# Fitting a minibinder to a Brachyspira pilosicoli lipoprotein

This site on a lipoprotein from Brachyspira pilosicoli mixes oily and charged chemistry. Aromatic and aliphatic side chains lie near aspartates and arginines, so a binder has to cover the greasy parts without stranding charges away from water. All structures and binding outcomes here are computed, not measured.

The target sequence: MRKCNFLYFIFFIFLSCTSPYTDKNNNNIEKDNSELTLKERAGKYLGTDLGNPNASIRLDITEQGNINITLSIKDNIGIRTVTSDIDVSNKINDKILDLDIDALFYDPTDLYAPRKCKVTFKFISIQKVSISFTYRDHFYGTILEKE

The starting 93-residue minibinder: DDFFDFDFENDEEMNKEASKRFSKLLELYEEYKDDEDYPLIIAQRFLHYLSKFSKKGTFSDEVKELIKKLINLLKEKFPDILDNPEVKEFLKQ

In the starting model, the binder's second helix supplies most of the interface, running past the target's Leu50, Ile143, Phe139 and Asp137. Each mutant makes one swap in the binder and is compared with the current lead, the best design so far.

1. The thing to know about S51K is that it leaves predicted binding about the same. Neither serine nor lysine at this second-helix position keeps a steady hold on the target, although the binder settles somewhat differently. The starting design remains the lead.

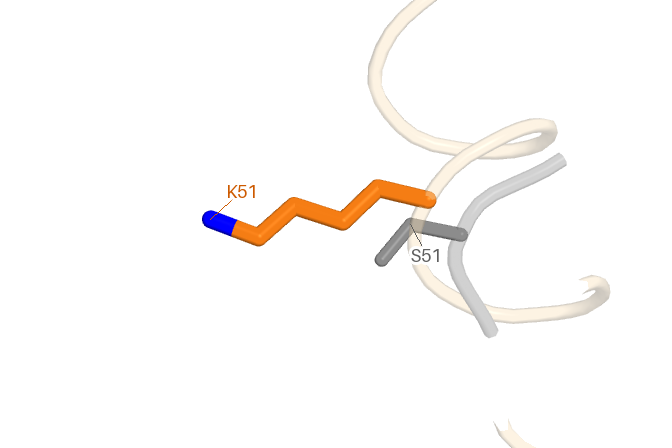
S51K, with no target residue near enough to draw; close-ups show the old side chain in gray, the new in orange and target residues in blue. Only one of the repeated predictions is pictured each time, with dashes for its possible hydrogen bonds; a bond that most other predictions lack is treated as absent in the text.

2. I41F makes the binder a far worse predicted partner. Ile41, in the second helix, nestles against target Leu50, Gly141, Thr142 and Ile143. With phenylalanine there, the binder cannot be placed with confidence. The rigid ring is probably too bulky for this spot, and isoleucine stays.

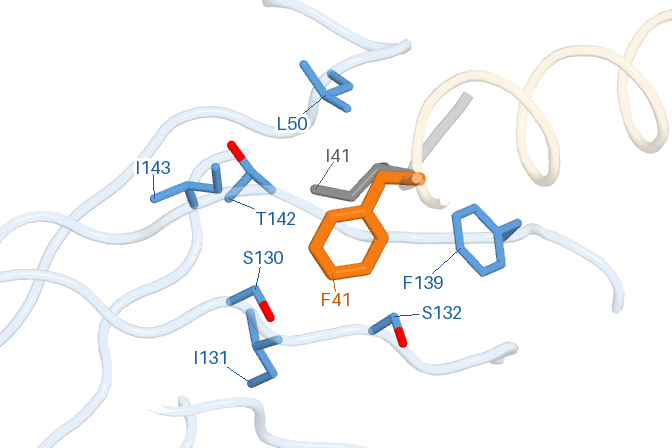
I41F among target residues including Leu50, Phe139, Thr142 and Ile143.

3. Owing to N84M, the modelled complex strengthens. The binder's loop residue Asn84 has no lasting target contact, whereas methionine reaches target Tyr8, Phe11 and Phe12 as the binder repositions. A flexible, nonpolar chain plausibly suits these rings better than an amide does. This mutant becomes the current lead.

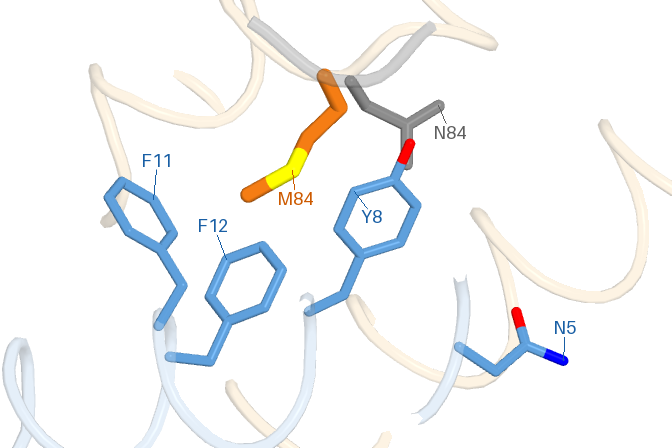
N84M with target Asn5, Tyr8, Phe11 and Phe12.

4. I42Y is predicted to weaken the interaction greatly. Tyrosine touches target Leu50 from the second helix just as isoleucine does, but the binder moves. Its Ile41 gains target Phe139 while its Tyr32 loses target Leu50. The larger ring may crowd the binder residues gathered around that leucine, and the swap is dropped.

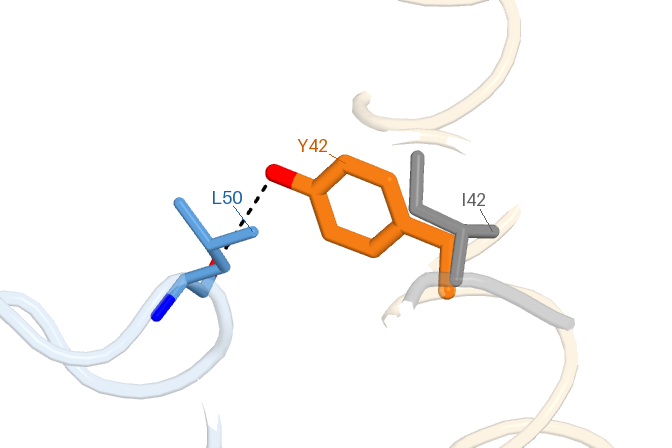
I42Y beside target Leu50.

5. With L40E, the binder is expected to bind about as before. In a shifted arrangement, this second-helix position trades leucine's contact with target Phe12 for glutamate's contact with target Phe11 and a salt bridge to target Lys122. The gains may simply offset the loss. The lead keeps leucine.

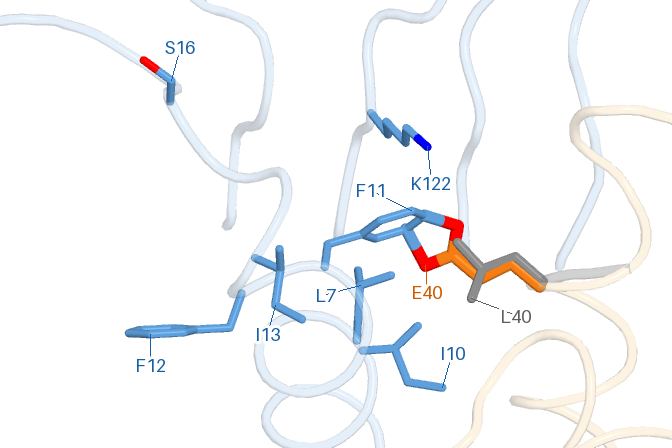
L40E with nearby target residues including Phe11, Phe12 and Lys122.

6. After I42L, the modelled complex holds much as it did. Leucine, the same size as isoleucine, still rests on target Leu50. The binder adjusts, bringing its Phe3, Asp5 and Phe6 against target Arg80, Asp137 and His138 respectively, but this yields no clear gain and the lead is unchanged.

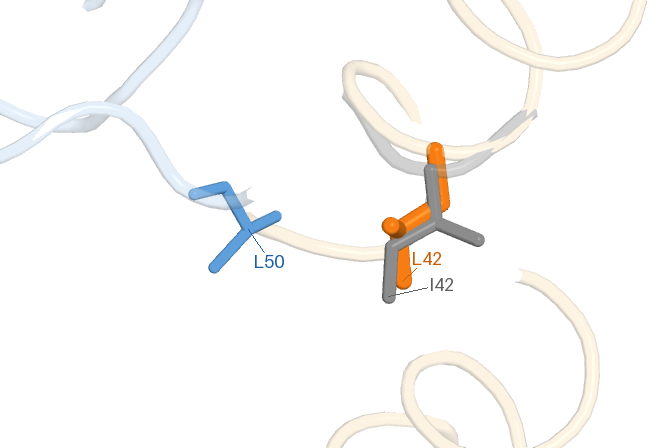
I42L next to target Leu50.

7. I42V weakens the predicted interaction. Valine is one carbon shorter than isoleucine and only grazes target Leu50. Taken with the tyrosine and leucine mutants, this suggests that the position needs enough length to reach, without an aromatic ring's bulk. Ile42 stays.

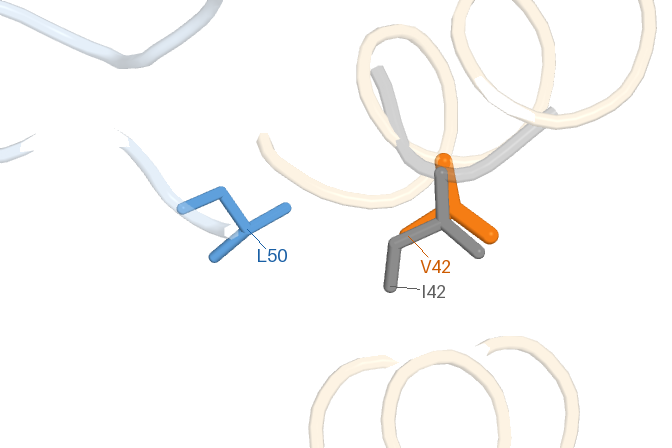
I42V and target Leu50.

8. H48F makes the binder bind better in the prediction. His48, in the second helix, touches target Phe139 and hydrogen-bonds to the backbone of target Asp137. Phenylalanine gives up that bond but lies against target Thr134, Asp137, His138 and Phe139. The binder also resettles, with its Phe3 and Phe4 meeting target Ile73 and its Phe4 reaching target Arg80. Broader packing seems to outweigh the lost bond, and this is the new lead.

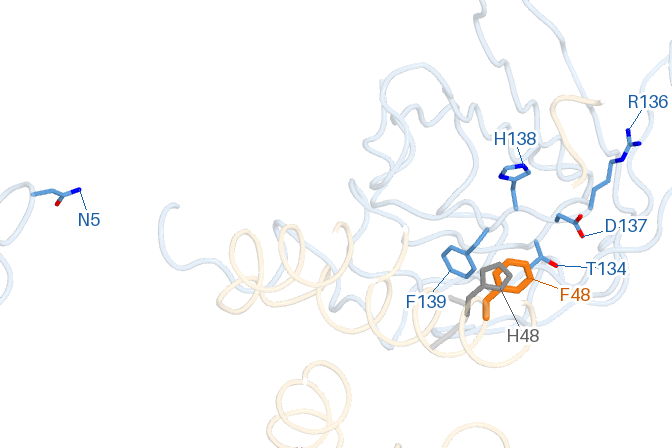
H48F with target residues including Thr134, Asp137, His138 and Phe139.

9. Owing to R45I, the modelled complex weakens sharply. Arg45, in the second helix, forms a salt bridge with target Asp49 and both touches target Phe139 and hydrogen-bonds to its backbone. Isoleucine offers only nonpolar contact with target Leu50 and Phe139. As the binder moves, its Phe3, Phe4 and Asp5 lose polar links to target His138, Asp137 and Arg136 respectively. The damage appears to spread well beyond the swap, which is not kept.

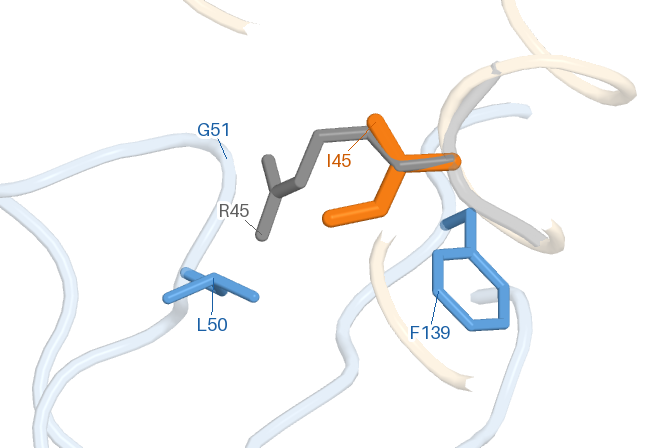
R45I with target Leu50, Gly51 and Phe139, the old binder overlaid on the new pose.

10. The thing to know about R45Q is that it strengthens the predicted interaction. Glutamine also gives up arginine's salt bridge and hydrogen bond, keeping only the contact with target Phe139. However, binder Tyr49 now hydrogen-bonds to target His138 and the backbone of target Phe139. Binder Phe3 gains target Arg80 while losing its backbone bond to target His138. The salt bridge thus looks dispensable, and a polar, unbranched stem may accommodate Tyr49 in a way isoleucine does not. This becomes the lead.

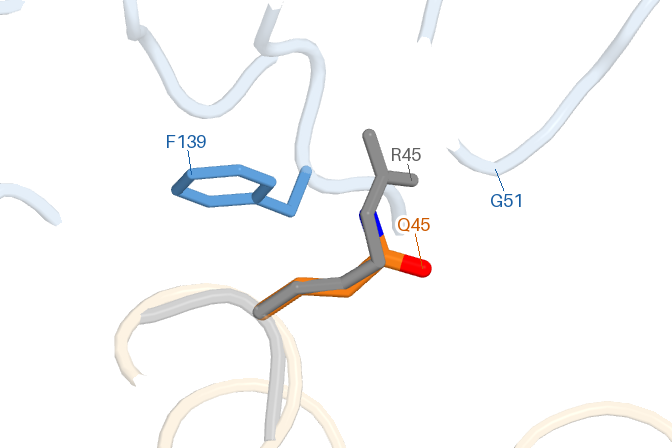
R45Q with target Gly51 and Phe139, the old binder overlaid on the new pose.

11. S51K, now in the updated lead, makes no real difference to predicted binding. Ser51 only brushes target Tyr8, and lysine finds no consistent partner, so little is at stake. Serine stays.

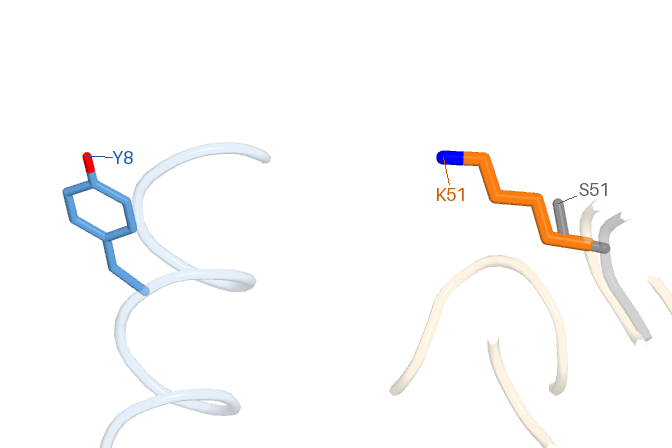
S51K near target Tyr8.

12. With F78M, the modelled complex fares far worse. The binder's loop residue Phe78 rests against target Phe12, and with methionine no reliable arrangement emerges. The ring may be needed for aromatic packing or to support the binder's own fold, so it is retained.

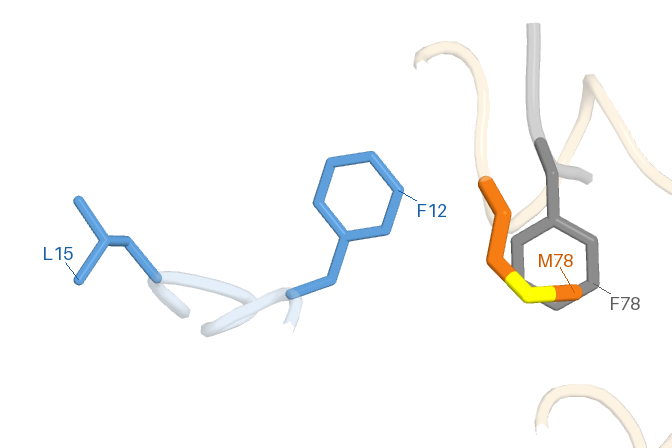
F78M with target Phe12 and Leu15.

13. F6R greatly weakens the predicted interaction. Phe6, in the binder's N-terminal loop, lies against target Asp137 and His138, with a backbone hydrogen bond to the aspartate. Arginine might seem a natural match for that acid, yet it makes no stable contact. The binder shifts, and its Phe3 loses target Ile73, Asp75 and Arg80. The lead keeps Phe6.

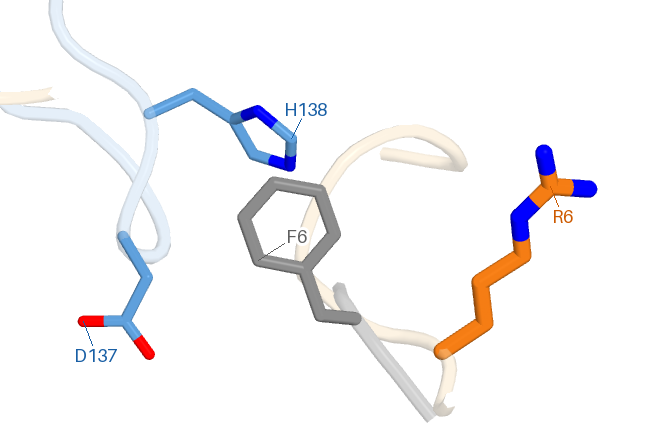
F6R with target Asp137 and His138.

14. I42L, tried on the current lead, again leaves expected binding about level. Either side chain covers target Leu50, consistent with size mattering more than branching here. Isoleucine stays.

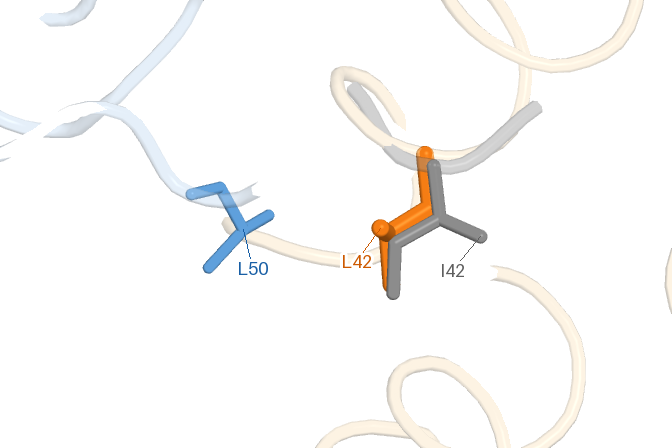
I42L alongside target Leu50.

15. After E86R, the modelled complex is about as strong as before. Glu86, in the binder's fifth helix, touches target Tyr8, while arginine has no persistent contact. That touch apparently contributes little, and the lead stands.

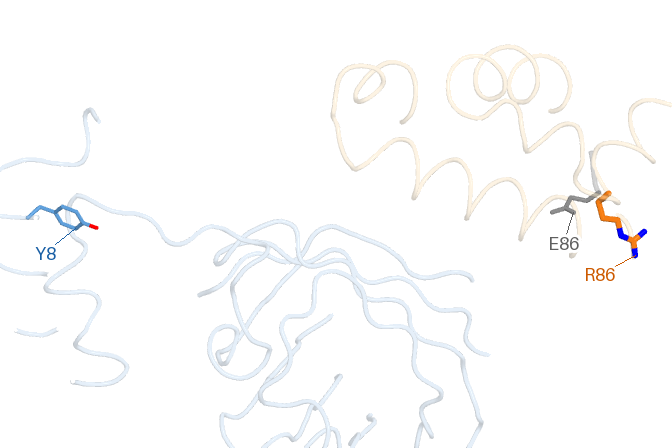
E86R near target Tyr8.

16. F6I is predicted to weaken the interaction severely. Isoleucine fails to keep phenylalanine's contacts with target Asp137 and His138. As the binder moves, its Phe3 loses target Asp75 and Arg80, and its Phe4 loses target Val82. Since both a charged and an aliphatic replacement fare badly, the flat ring itself probably anchors this loop. The swap is discarded.

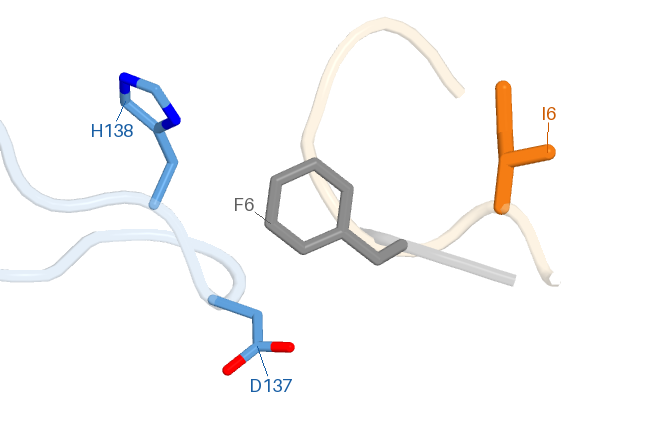
F6I with target Asp137 and His138.

The best design overall carries N84M+H48F+R45Q. Its predicted binding is far better than the start's, and its interface is modelled with confidence.

The final sequence: DDFFDFDFENDEEMNKEASKRFSKLLELYEEYKDDEDYPLIIAQQFLFYLSKFSKKGTFSDEVKELIKKLINLLKEKFPDILDMPEVKEFLKQ

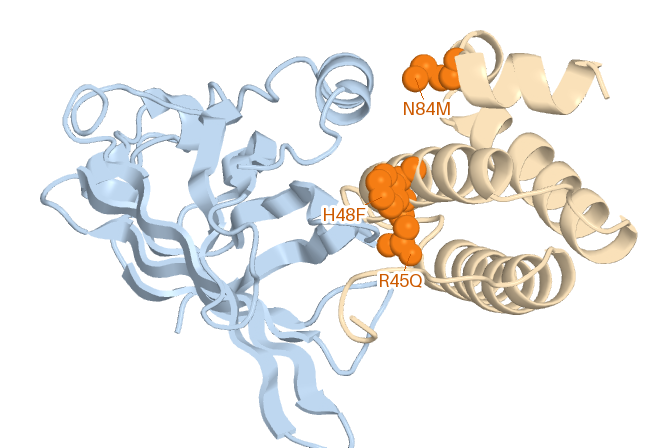
The final complex, with the target in pale blue, the binder in pale orange and side chains that differ from the start as orange spheres.

So what does this target want? Along the binder's second helix, the predictions favor isoleucine at 41 and isoleucine or leucine at 42, both against target Leu50. They favor glutamine at 45 and phenylalanine at 48 beside target Phe139, with binder Tyr49 supplying hydrogen bonds.

In the binder's loops, they favor Phe6 against target Asp137 and His138, in a stretch where binder Phe3 and Phe4 also cover target Ile73 and Arg80. The target's aromatic helix appears to suit binder Phe78 and Met84, though in the final model the methionine touches only target Tyr8.

The predictions argue against aromatic bulk at binder positions 41 and 42, valine at 42, isoleucine at 45, and giving up the rings at 6 and 78. Charged swaps at 40, 51 and 86 are tolerated but bring no predicted gain.